Mutating a minibinder against a Pseudoteredinibacter thioredoxin

The target is a thiol-disulfide isomerase/thioredoxin from Pseudoteredinibacter.

Target sequence: MTIEELEQLWQVEISNYRSQLNGLDLDLSDVHISLHNASWCPDCVRETSELLAIKQALKEKAPHITLISYEDKEHYMNNKSSLEVNCVPTIIASRDGQEYARIEENSQGKLLERLS

Starting binder sequence: NLNNYLSSSSADVRELIRILREIVEAYRRGDYGEIERLIEELREVVKRIGDTKIVSDILREAHREAEEYYGISNAELWMAIYRAVNEAVLEANQ

All the structures and binding outcomes here are computed predictions, and none has been measured.

The first round makes L59P in the binder's fourth helix, where Leu59 has no lasting contact with the target. What is your verdict: a help, a hindrance, or neither? A large help to predicted binding, and this variant becomes the working design. Pro59 has no lasting contact either, but binder Ser56 moves its hydrogen bond from target Glu13 to Asn16 while resting against Glu13, and binder Arg60 comes near target Arg46. Proline tends to bend a helix, so it may work by repositioning its neighbours.

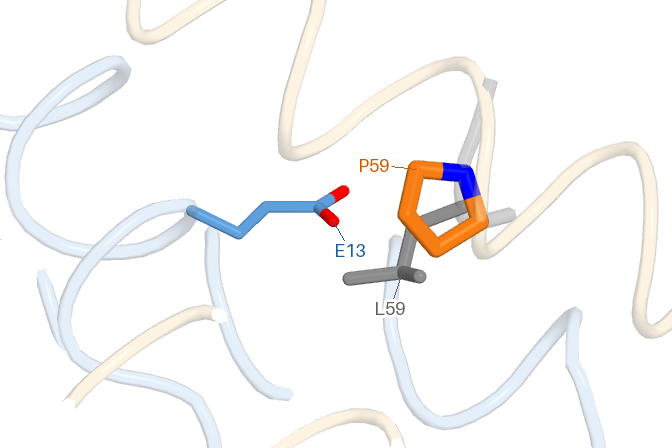
L59P is shown near target Glu13, with the old side chain gray, the new one orange and the target's residues blue. Each close-up shows one of several predicted models, with close polar atoms joined by dashes; the description keeps to bonds found in a majority of the models.

Binder Ser73, in a loop, lies against target Trp40 and Lys73 and hydrogen-bonds to that lysine, while binder Leu90 grazes target Gln11. Is S73F+L90T worth synthesizing for tighter binding? Probably not: predicted binding is about the same, so the working design stays. Phe73 keeps both neighbours without the hydrogen bond, and Thr90 still grazes Gln11. Binder Glu67 gains contact with target Pro42 as binder Asn86 loses target Val12, so gains and losses may cancel.

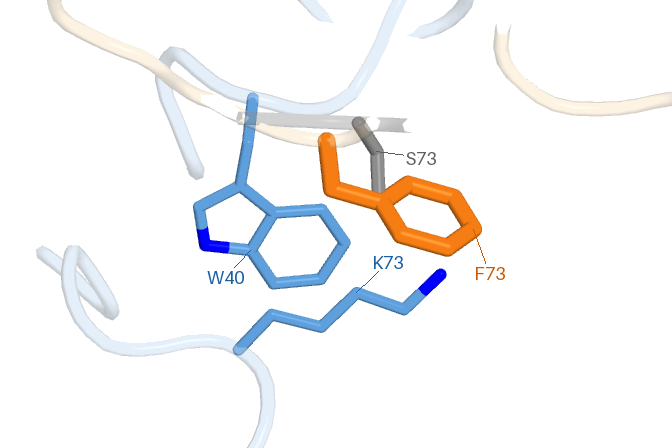
S73F is shown with target Trp40 and Lys73.

Binder Arg64 touches target Pro42 and forms a salt bridge with Asp43. Does R64Y+S73Y, which also replaces that loop serine, do anything to binding? Yes, it is predicted to weaken it. Tyr64 touches Pro42 and Asp43 and hydrogen-bonds to target Asp43 and Arg46, while Tyr73 loses the serine's hydrogen bond. The new bonds may not repay the lost salt bridge, though either mutation could be responsible.

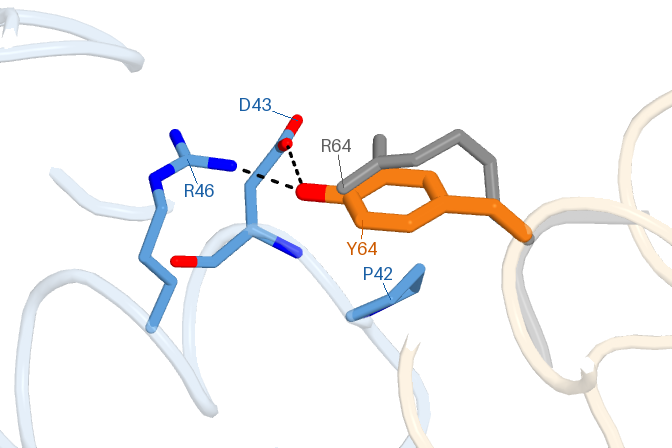
R64Y is shown with target Pro42, Asp43 and Arg46.

Binder Ser56 meets target Glu13 and Asn16, and binder Ala75 sits against target Trp40. If S56N+A75K were made, would binding suffer? Yes, predicted binding suffers greatly, and the binder can no longer be placed reliably on the target. Both side chains grow, so crowding at either site is plausible.

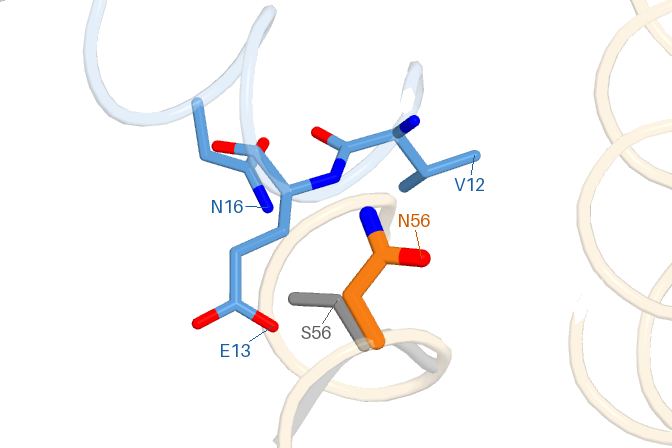
S56N is overlaid on the earlier design's pose, with target Val12, Glu13 and Asn16.

Binder His63 hydrogen-bonds to the backbone of target Trp40 and touches Pro42, while binder Tyr82 nestles against target Trp10 and Val45. How would you evaluate the effect of H63N+Y82D on affinity? Predicted affinity falls sharply, and no trustworthy arrangement of the complex emerges. Asparagine may be too short for the backbone bond, and aspartate suits nonpolar neighbours poorly, but this pair cannot separate the two effects.

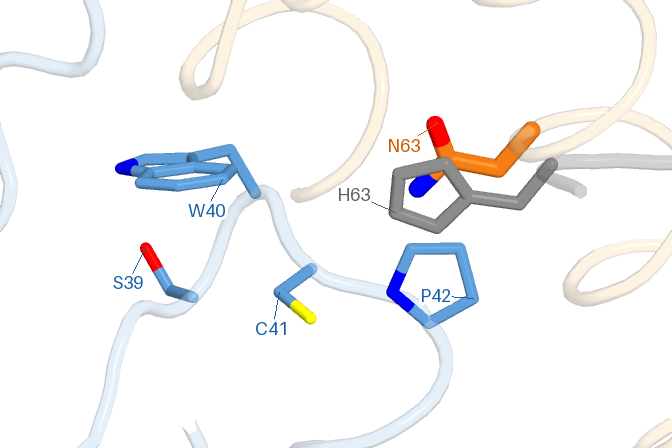
H63N is shown with target Ser39, Trp40, Cys41 and Pro42.

Now take Y82D alone, replacing the ring beside target Trp10 and Val45. Is it a help, a hindrance, or neither? A severe hindrance in the prediction, again leaving the binder's placement uncertain. This mutation is enough to do the damage, probably because it trades a broad aromatic surface for a small charged group that is costly to bury.

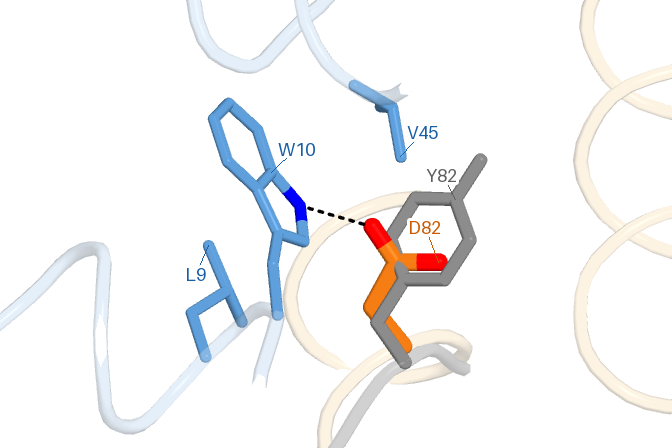
Y82D is shown with target Leu9, Trp10 and Val45.

Binder Arg60 stretches along target Glu13, Val45 and Arg46, forming a salt bridge with Glu13 while close to the positive charge of Arg46. Would R60N be worth making? No, it is expected to bind far worse. Asn60 keeps only Val45. Binder Lys53 gains a backbone hydrogen bond with target Asn16, and binder Ser56 gains contact with target Val12 and a hydrogen bond to Glu13. Arginine's reach and salt bridge apparently outweigh both these gains and any relief from repulsion.

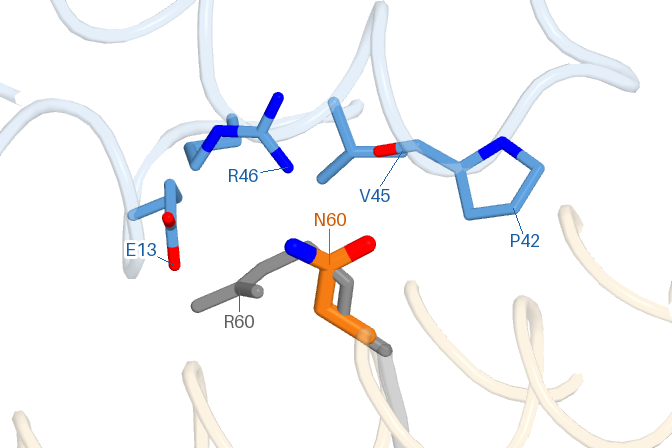
R60N is shown with target Glu13, Pro42, Val45 and Arg46.

In the fifth helix, binder Val89 leans on target Val12. Does V89I, just one carbon larger, change binding at all? Yes, it greatly weakens predicted binding. Ile89 still meets Val12, but binder Glu67 loses its salt bridge to target Lys73 and touches Pro42. The extra bulk may shift the whole binder, although the contacts do not clearly explain so large a loss.

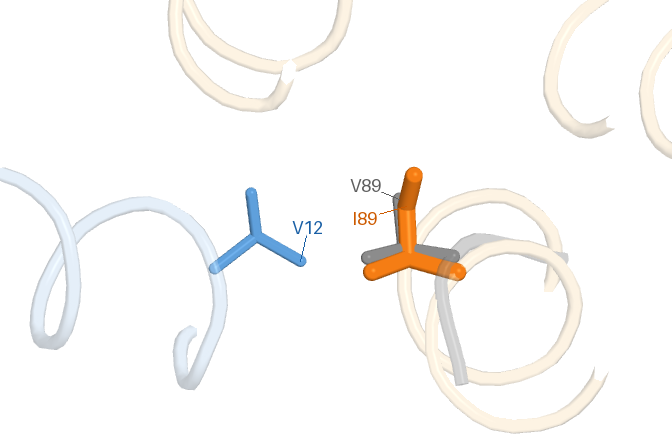
V89I is shown with target Val12.

Binder Asn86 hydrogen-bonds to the backbone of target Gln8 and Leu9 and touches Gln11 and Val12. Would binding suffer under Y82I+N86Q, which also replaces the tyrosine against target Trp10 and Val45? Yes, modelled binding suffers badly, with no dependable structure to inspect. Isoleucine may not cover what the ring covers, or glutamine may overshoot the backbone partners.

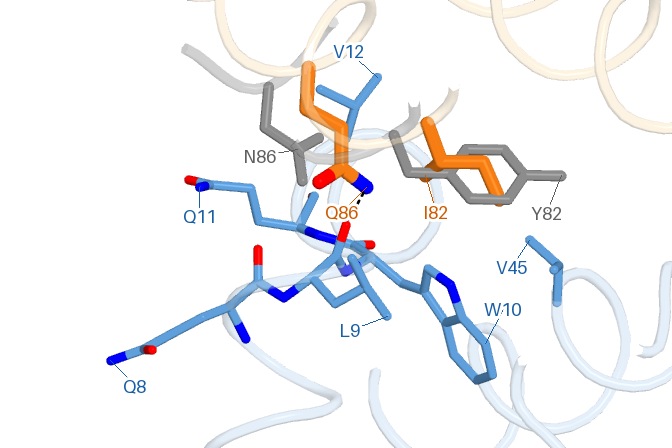
Y82I+N86Q is shown with target Gln8, Leu9, Trp10, Gln11, Val12 and Val45.

Binder Arg83 only brushes target Leu9. What effect does R83W have on affinity? Computed affinity drops steeply, and the binder finds no convincing position. Perhaps the rigid indole cannot fit where a flexible arginine can turn toward water, or perhaps the charge matters to the binder itself.

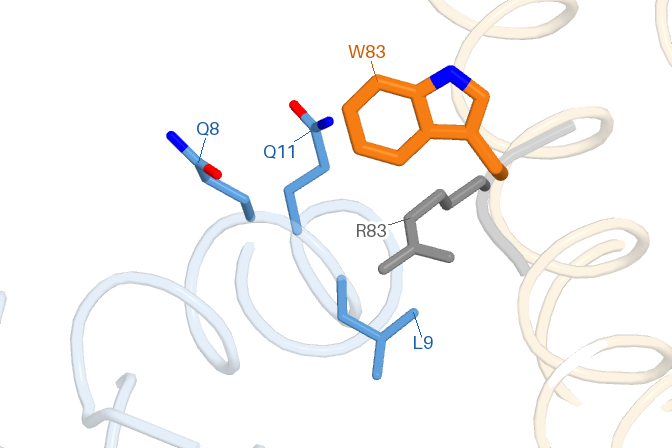
R83W is shown with target Gln8, Leu9 and Gln11.

Binder His63 holds the backbone of target Trp40 and touches Pro42, whereas binder Asn93 has no persistent target contact. What is your verdict on H63Q+N93Q: help, hindrance, or neither? A large predicted help, and both mutations join L59P in the working design. Gln63 keeps the histidine's contacts, and Gln93 remains unengaged. Binder Ser73 loses its hydrogen bond to target Lys73, and binder Asn86 loses touch with target Val12. Flexible glutamine might make the backbone bond more comfortably, but the contacts do not explain the gain, and neither mutation can take sole credit.

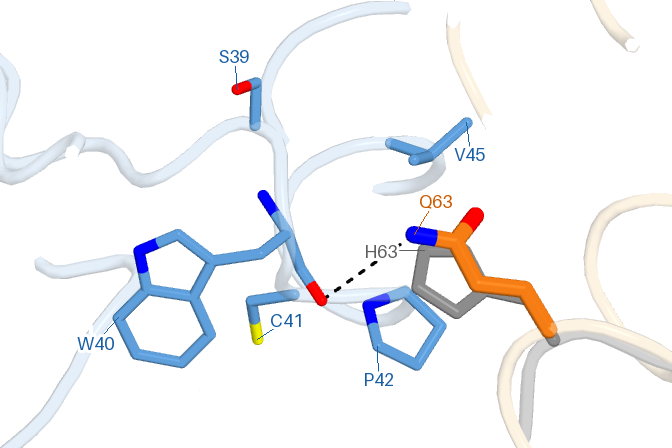
H63Q is shown with target Ser39, Trp40, Cys41, Pro42 and Val45.

Binder Gln63 and Asn86 both bond to the target's backbone, the former at Trp40 and the latter at Gln8 and Leu9. Is Q63Y+N86V worth synthesizing? No, it is predicted to bind far worse, and how it would sit is unclear. Valine's side chain cannot hydrogen-bond, and tyrosine is much bulkier than glutamine, so either attachment may be lost.

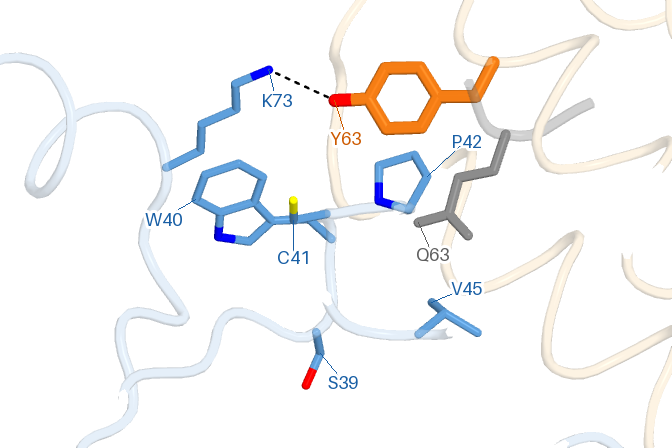
Q63Y is shown with target Ser39 through Pro42, Val45 and Lys73.

Binder Thr52 hydrogen-bonds to target Asn16, and binder Arg64 pairs with target Asp43 beside Pro42 and Arg46. Does T52L+R64P do anything to binding? Yes, predicted binding becomes much weaker, with no credible model of the complex. Leucine lacks the hydroxyl, while proline removes the charge and puts a second proline in this helix. Any of these could contribute.

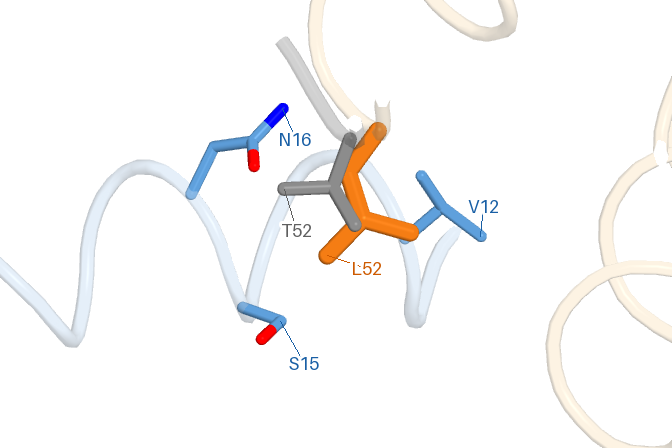
T52L is shown with target Val12, Ser15 and Asn16.

This round returns to binder Tyr82, still against target Trp10 and Val45. If Y82K were made, would binding suffer? Yes, heavily, according to the prediction, which cannot settle on a placement. Since both a negative and a positive replacement fare badly, this patch probably needs the ring's uncharged surface.

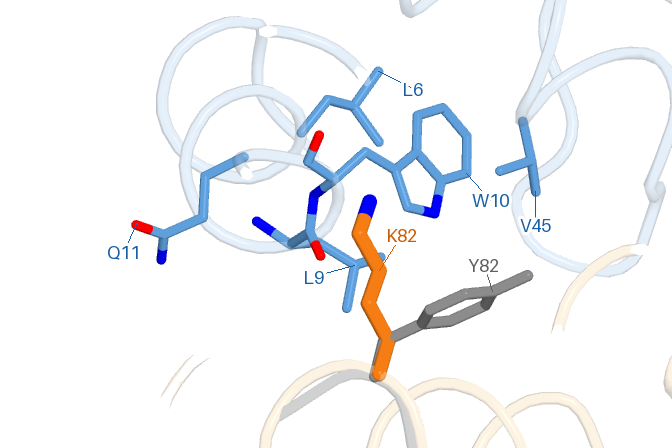
Y82K is overlaid on the earlier design's pose, with target Leu6, Leu9, Trp10, Gln11 and Val45.

Binder Ser56 touches target Glu13 and hydrogen-bonds to Asn16, while binder Glu67 forms a salt bridge with target Lys73. How do you judge the effect of S56A+E67D on affinity? Predicted affinity increases, and both mutations enter the working design. Ala56 keeps Glu13 but gives up the hydrogen bond, and Asp67 keeps the salt bridge. Alanine may steady the helix, or the shorter acid may hold the lysine with less motion to lose; their shares are unknown.

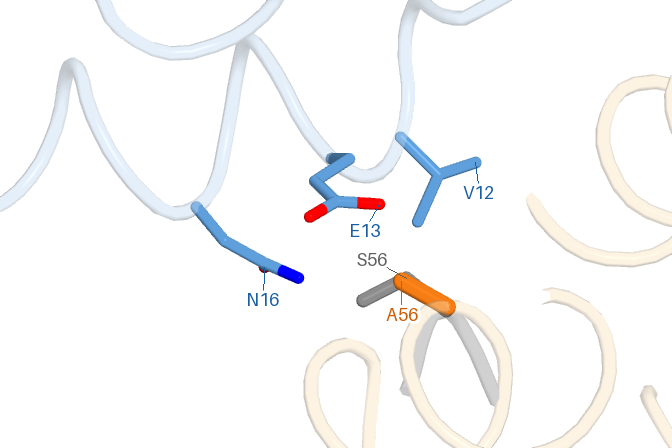
S56A is shown with target Val12, Glu13 and Asn16.

Binder Ala56 lies against target Glu13, and binder Gln63 now bonds to the backbone of target Ser39 and Trp40 while touching Pro42. Is A56E+Q63R a help, a hindrance, or neither? A major predicted hindrance, leaving the bound arrangement in doubt. Glu56 might be repelled by Glu13, and arginine might be too long to fit against the target's loop.

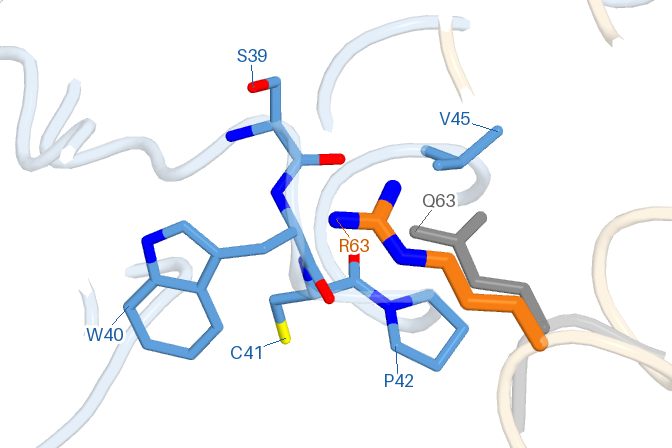
Q63R is overlaid on the earlier design's pose, with target Ser39 through Pro42 and Val45.

The best design overall carries S56A+L59P+H63Q+E67D+N93Q. It is predicted to bind far better than the starting binder, with a confidently modelled interface.

Final binder sequence: NLNNYLSSSSADVRELIRILREIVEAYRRGDYGEIERLIEELREVVKRIGDTKIVADIPREAQREADEYYGISNAELWMAIYRAVNEAVLEAQQ

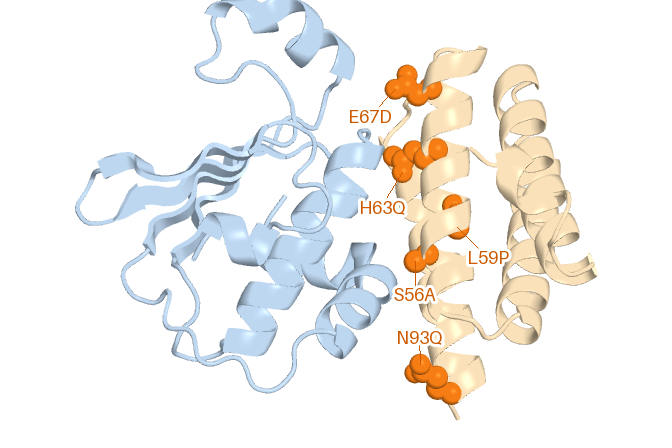
The final complex is shown with the target pale blue, the binder pale orange and the side chains that differ from the start as orange spheres.

So what does this target want from a binder? Along the binder's fifth helix, the predictions favor closely fitted nonpolar contacts: Met79 against target Leu9, an aromatic Tyr82 against target Trp10 and Val45, and a compact Val89 against target Val12. Among them, the short amide of binder Asn86 bonds to the backbone of target Gln8 and Leu9.

Along the fourth helix, they favor well-placed polar groups and complementary charges. Binder Thr52 bonds to target Asn16, and binder Gln63 to the backbone of target Ser39 and Trp40. The long, positive binder Arg60 and Arg64 pair with target Glu13 and Asp43 respectively, and an acid at binder position 67 pairs with target Lys73. Proline is favored at position 59 despite making no steady contact, and a small side chain appears to suit position 56. The evidence is firmest at binder positions 59, 60, 82, 83 and 89, where single mutations isolate the effect.

The predictions argue against a charge at binder position 82, shortening Arg60 to asparagine, tryptophan at 83 and even isoleucine at 89. Less certainly, because the mutations come in pairs, they also discourage enlarging position 56, replacing Thr52, Arg64 or Asn86, and putting tyrosine or arginine at 63.